Client: The target is a nucleotidyltransferase family protein from Eubacteriales.

Target sequence: MSEEMKELYRQIAKIGRQYGAAKVVLYGSRARGDNRQRSDIDLAIYGIDDRGRQAQLAQAIEDLPTLLDFDLVFVRADTDPKLLQNIEKDGVSLMSKYEEKRDK

Starting binder sequence: PSPAERRQIYRELEDLEPLEESWFPEDEALRLAALARAGSGAERRDIEERFAQRERRAEAYFAMNREKLLAKL

The two are predicted to dock like this:
């Protein structure tokens, strides 16, 4: 993974913390490592139920300086179970307020 | 910076130009192709908003990278 992508993921994590997300998870091809160079960045965001805050977080991520597209999902109790299964199987945590000890 | 470091910075600035010059026309072609396949005004509006955001991010990307390189001089 390039230094540019590592920095982009750090900025995404920072935004997640700034807006009070419980967890931000990278999933899809980039999380599996089978992505194409131009593949989207698929993100699942947990713990934000307020639509106004969701919109603010989405805007902040989508304003990041990158040539890649984002695909954002705000996880809810009724999120498609197949999508949730894929996120749980393949996902890589970019930030979690419950998993900070992994960063050591 | 040293003369060698300055030459490297100029080479990196020069490398950004062809990337930027090709990116926007290629994205315009993708936008037009998507619009040609759209079946409703709502779909066209969504496509326009998506591509406007893509282009704002790309503008920020090139501006940031150019600014970082110029700051090294």
């Amino acid at each position: 993974m390039s230094e540019e992508m590592k920095e982009l993921y750090r900025q995404i994590a920072k935004i997640g913390r700034q807006y009070g997300a419980a967890k931000v998870v990278l999933y899809g091809s980039r999380a599996r490592g089978d992505n194409r160079q131009r593949s989207d960045i698929d993100l699942a965001i947990y713990g934000i139920d307020d639509r106004g805050r969701q919109a603010q977080l989405a805007q902040a991520i989508e304003d990041l300086p990158t040539l890649l597209d984002f695909d954002l999902v705000f996880v809810r109790a009724d999120t498609d179970p197949k999508l949730l299964q894929n996120i749980e199987k393949d996902g890589v945590s970019l930030m979690s307020k419950y998993e900070e000890k992994r960063d050591k | 910076p040293s003369p060698a470091e300055r030459r490297q910075i100029y080479r990196e600035l020069e490398d950004l130009e062809p990337l930027e010059e090709s990116w926007f026309p290629e994205d315009e072609a993708l936008r037009l192709a998507a619009l040609a396949r759209a079946g409703s005004g709502a779909e066209r509006r969504d496509i326009e908003e998506r591509f406007a955001q893509r282009e704002r991010r790309a503008e920020a990307y090139f501006a940031m990278n150019r600014e970082k390189l110029l700051a090294k001089l």

Consultant: Every structure and binding effect discussed here is a computed prediction, not a measurement.

Client: How do the binder replacements R50Y and Q53L affect recognition? In helix 2, Arg50 has no stable contact, while Gln53 hydrogen-bonds to the target's Asp63 and Glu62 backbone.

Consultant: Predicted recognition suffers, so the starting binder remains the parent, the design each mutant is built on. Tyr50 hydrogen-bonds to target Asp69, and binder Leu19 now meets target Leu67. Leu53 rests against Glu62, but its side chain cannot hydrogen-bond. Either replacement could be responsible.

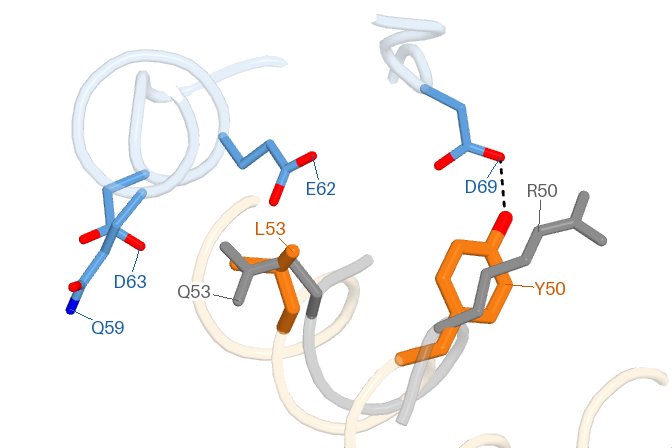
Q53L and R50Y near target Gln59, Glu62, Asp63 and Asp69, with old side chains gray, new ones orange and target residues blue. Throughout, dashed lines are the polar contacts of just the one model drawn; a bond that most other predictions lack is treated as absent in the text.

Client: Is binding worse or better with R54V and Y61F, in helix 2? Arg54 forms a salt bridge with target Asp69. Tyr61 hydrogen-bonds to target Glu4 and lies against the target loop of Pro65, Thr66 and Leu67.

Consultant: Far worse, by prediction, with no reliable bound arrangement. Valine cannot pair with a carboxylate, and phenylalanine lacks tyrosine's hydroxyl; either loss may matter.

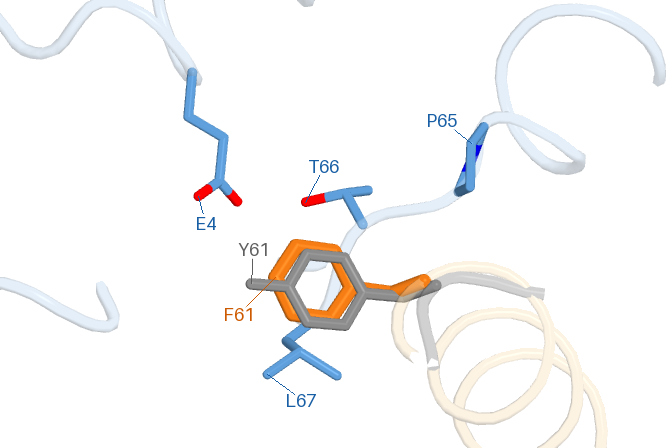
Y61F superimposed on the parent's pose, with target Glu4, Pro65, Thr66 and Leu67.

Client: Are W23A and R50H worth it? Trp23, in helix 1, rests on target Leu67; Arg50 has no regular partner.

Consultant: Probably not; binding is predicted to fall sharply, and the binder cannot be placed with confidence. Alanine would leave the hydrophobic Leu67 less covered, though His50 may contribute too.

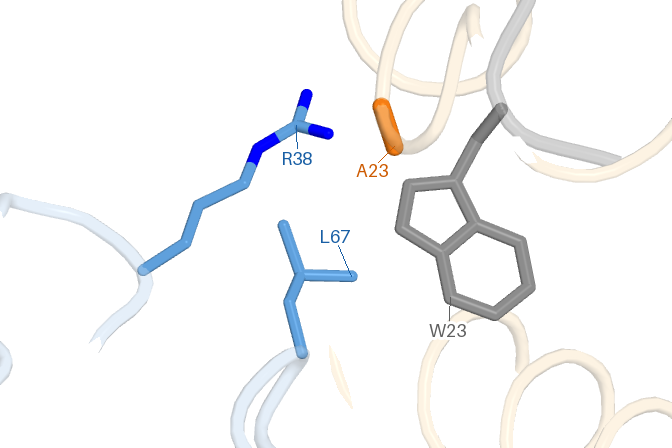
W23A beside target Arg38 and Leu67.

Client: Could you help me understand how E26M and A58G affect recognition? Glu26, in helix 1, grazes target Arg38, and Ala58, in helix 2, just reaches target Thr66 and Leu67.

Consultant: Predicted recognition suffers badly, and no convincing complex emerges. Such light contacts hardly explain that. Glycine may loosen the helix, or methionine may remove an attraction to Arg38.

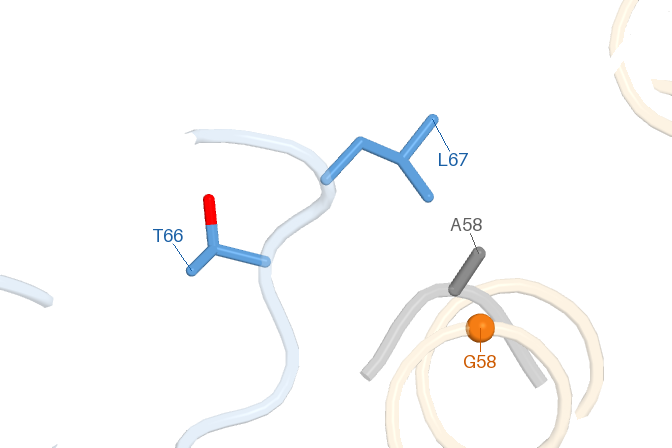
A58G beside target Thr66 and Leu67.

Client: Is binding worse or better with Q53N and Y61H? Gln53 engages target Glu62 and Asp63; Tyr61 engages target Glu4 and the loop.

Consultant: Worse, as modelled. The shorter Asn53 only brushes Glu62. His61 keeps the loop contacts but loses Glu4. Its smaller, more polar ring may cover the loop less well, although its effect is not isolated.

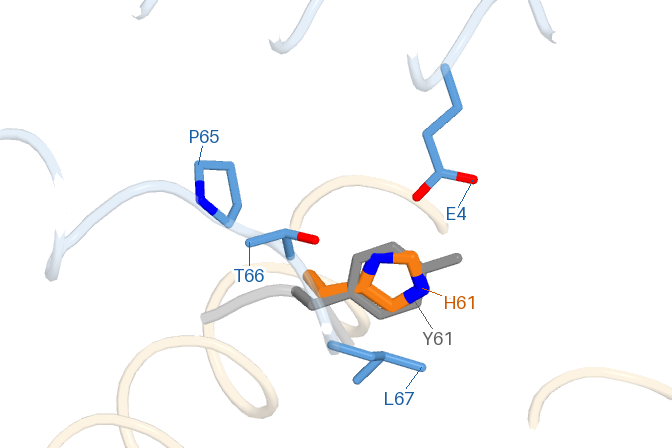
Y61H with target Glu4, Pro65, Thr66 and Leu67.

Client: I'm thinking about Q53H with Y61H, changing those same contacts. Worth it?

Consultant: Probably not; a steep fall in binding is predicted, with no dependable placement. Only position 53 differs from the previous mutant, so histidine seems less suitable there than asparagine, perhaps because of its bulk.

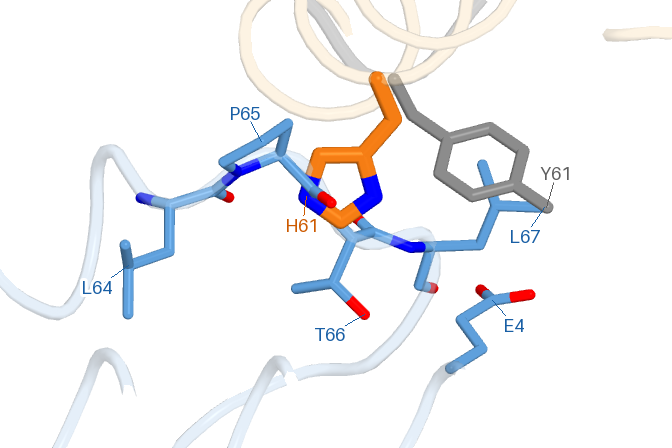
Y61H overlaid on the parent's pose, with target Glu4 and Leu64 through Leu67.

Client: What do R50K and R57M do to recognition? Arg50 has no lasting contact. Arg57, in helix 2, hydrogen-bonds to the target backbone at Glu62 and Leu68, presses against Glu62 and Phe70, and forms a salt bridge with Asp69.

Consultant: Recognition is predicted to suffer greatly, leaving the binder's position uncertain. Lysine preserves the charge at 50, so I suspect Met57, which can supply neither the salt bridge nor those hydrogen bonds.

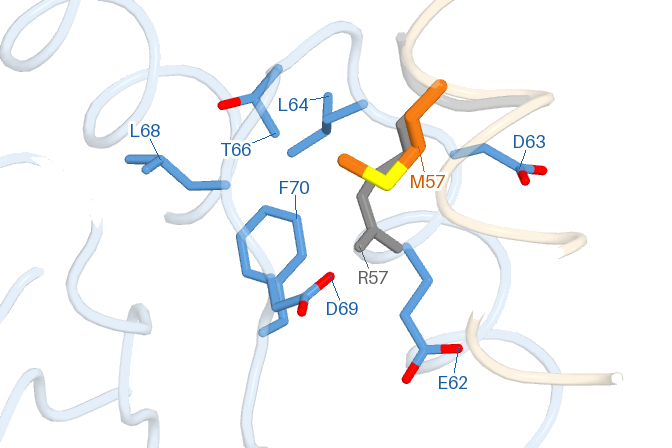
R57M superimposed on the parent's pose, with target residues including Glu62, Leu68, Asp69 and Phe70.

Client: Is binding worse or better with E17Q, in helix 1, and R50F? Neither old residue consistently touches the target.

Consultant: Better, by prediction, and this mutant becomes the parent. Gln17 stays unengaged, while Phe50 lies against Asp69 on a target strand. That added packing plausibly helps, though Gln17 could contribute. Binder Tyr61 loses its hydrogen bond to target Glu4, suggesting that bond is dispensable.

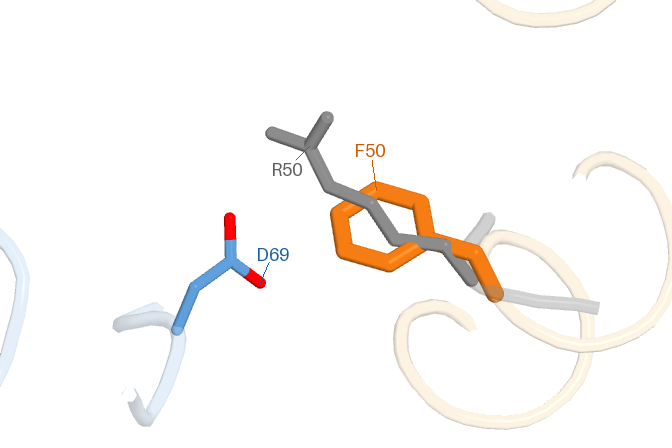
R50F beside target Asp69.

Client: Are Q53A and E59V worth making? Gln53 still hydrogen-bonds to target Glu62 and Asp63; Glu59, also in helix 2, has no stable partner.

Consultant: Probably, yes. A gain in binding is predicted, and both carry forward. Ala53 scarcely reaches Glu62 and Val59 makes no lasting contact, so the contacts don't explain the gain. Gln53's hydrogen bonds appear unnecessary, which makes their loss a poor explanation for the earlier setbacks.

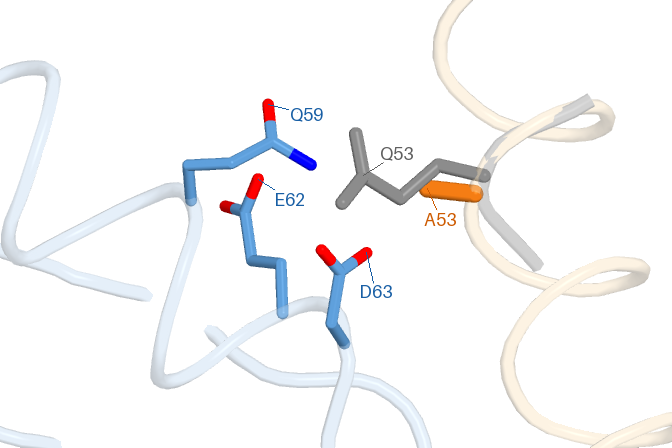
Q53A with target Gln59, Glu62 and Asp63.

Client: I wonder how F50Q and Y61R affect recognition. Phe50 sits against target Asp69, and Tyr61 against the target loop.

Consultant: Predicted recognition suffers severely, with no trustworthy complex. Both aromatic rings give way to flexible polar chains, which probably pack less well.

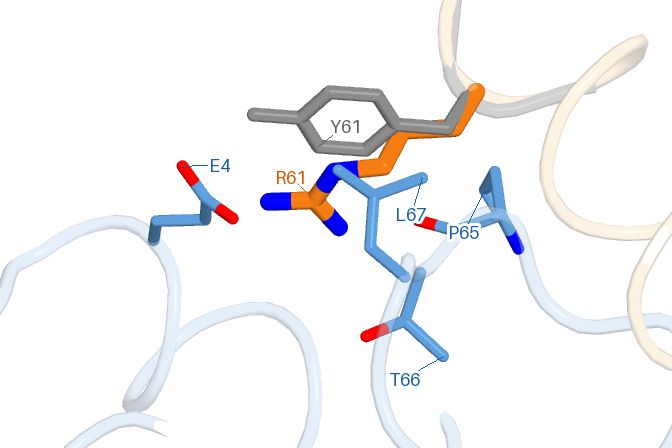
Y61R overlaid on the parent's pose, with target Glu4, Pro65, Thr66 and Leu67.

Client: Is binding worse or better with Y61R and F62Y? Tyr61 covers the loop, and its neighbour Phe62 touches target Leu67.

Consultant: Far worse in the prediction, again without a reliable placement. Arg61 is common to both mutants, making it the likelier cause, though a hydroxyl near Leu67 may also be unwelcome.

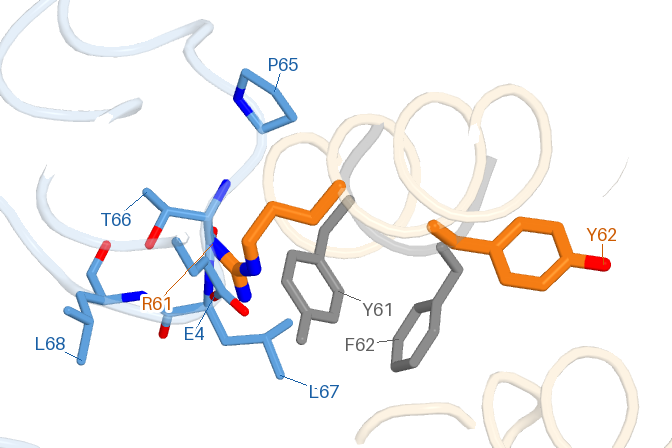
Y61R and F62Y superimposed on the parent's pose, with target Glu4 and Pro65 through Leu68.

Client: I'm thinking about L30E in helix 1 and E55R in helix 2, where neither old residue has a regular target contact. Worth it?

Consultant: Probably, yes. Binding is predicted to improve, making this the new parent. Neither new residue engages the target steadily, and binder Arg54 stops packing against target Asp69 while keeping its salt bridge. The contacts offer no explanation; an effect on the binder's own fold is possible.

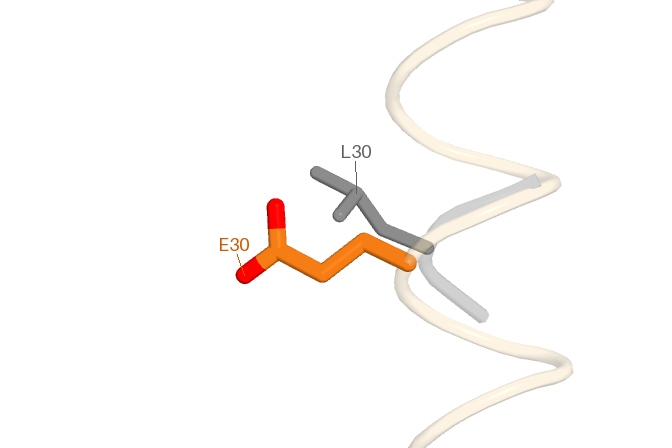
L30E, with no target residue close enough to draw.

Client: How does recognition respond to Y61L and F62I? Both old rings lie on the target loop, sharing Leu67.

Consultant: It is predicted to suffer heavily, and no clear binding mode remains. Leucine and isoleucine are hydrophobic, so greasiness alone seems insufficient; at least one position may need a flat ring.

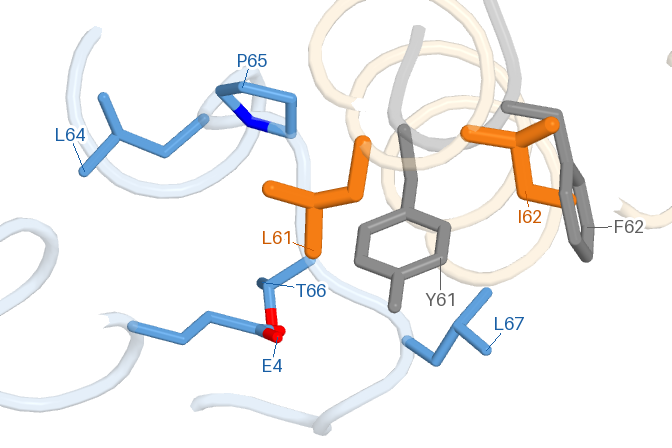
Y61L and F62I overlaid on the parent's pose, with target Glu4 and Leu64 through Leu67.

Client: Is binding worse or better with A58V and Y61K? Ala58 skims target Thr66 and Leu67, which Tyr61 covers along with Pro65.

Consultant: Much worse, as computed, with no credible docking. Lysine lacks tyrosine's broad face, and branched valine may crowd the loop or weaken the helix.

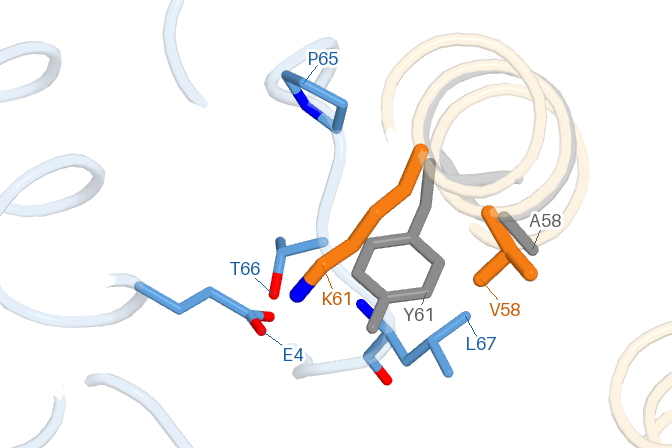
Y61K and A58V superimposed on the parent's pose, with target Glu4, Pro65, Thr66 and Leu67.

Client: Would F50L and Y61E be worth it? They replace the rings touching target Asp69 and the loop, respectively.

Consultant: Probably not; predicted binding drops steeply, and the complex is unresolved. Glutamate puts a charge against largely nonpolar side chains, a plausible penalty, although Leu50 may share the blame.

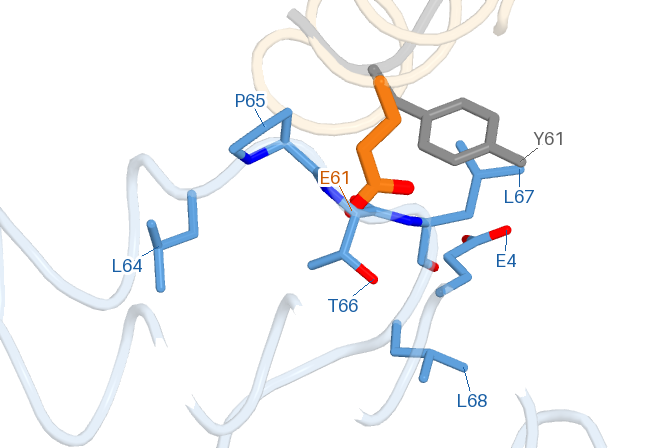
Y61E overlaid on the parent's pose, with target Glu4 and Leu64 through Leu68.

Client: Could you explain the effect on recognition of P18R in helix 1 and K72M in helix 2? Neither old residue holds a target contact.

Consultant: Predicted recognition looks essentially the same, so the parent stays. Arg18 and Met72 also find no stable partner, which probably explains the indifference.

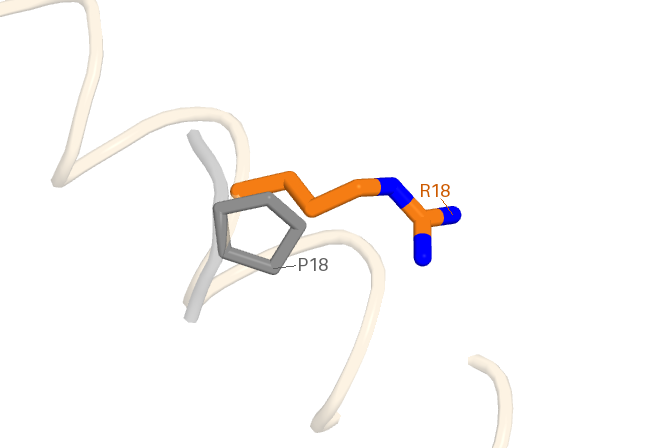
P18R, with no target residue near enough to show.

Client: Is binding worse or better with A42E and E43S? Both sit in helix 2 without persistent target contacts.

Consultant: Neither; predicted binding is about unchanged, and the parent is kept. Glu42 and Ser43 likewise appear to lie outside the interface.

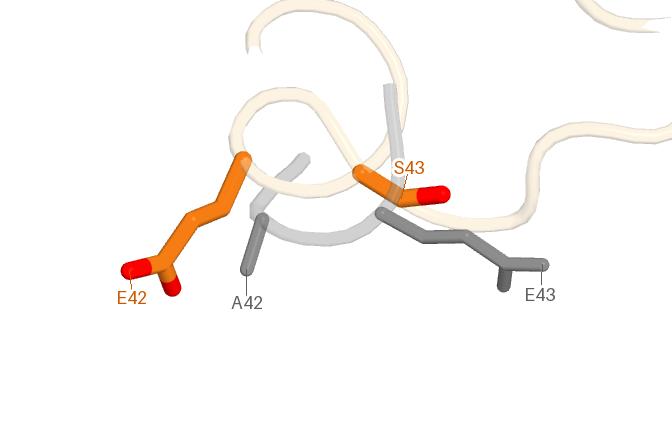
A42E and E43S, with no target residue within drawing range.

Client: Which design comes out best, and what does this target want?

Consultant: The best carries E17Q, L30E, R50F, Q53A, E55R and E59V, and is predicted to bind far better than the start, with a confidently modelled interface.

Its sequence: PSPAERRQIYRELEDLQPLEESWFPEDEAERLAALARAGSGAERRDIEEFFAARRRRAVAYFAMNREKLLAKL

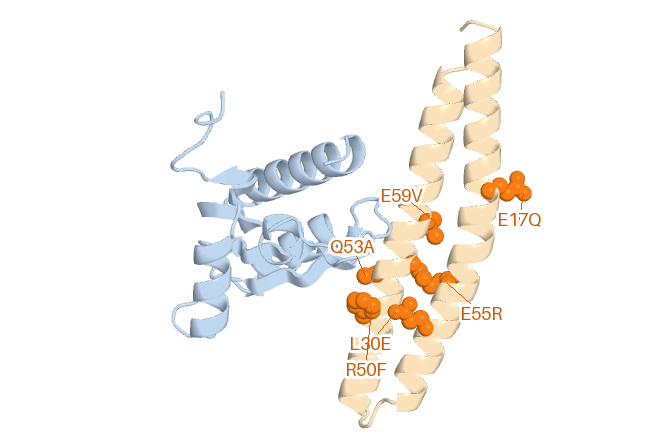
The whole final complex, with the target pale blue, the binder pale orange and side chains that differ from the start as orange spheres.

Consultant: The predictions favor arginines facing the target's acidic residues. Binder Arg54 and Arg57 form salt bridges with target Asp69, and binder Arg56 with target Asp63. Arg57 also hydrogen-bonds to the target backbone, while binder Phe50 adds a ring against Asp69.

Over the target loop, they favor aromatic and nonpolar cover. The binder's Tyr61 spans Pro65 through Leu67, its Trp23 and Phe62 meet Leu67, and its Ala60 and Met64 meet Pro65. Alanine suits binder positions 53 and 58.

They argue against removing the binder's charges at 54 and 57 or its rings at 23 and 62, and every mutant replacing Tyr61 fares worse. Because the replacements come in pairs, these preferences for individual positions remain inferences.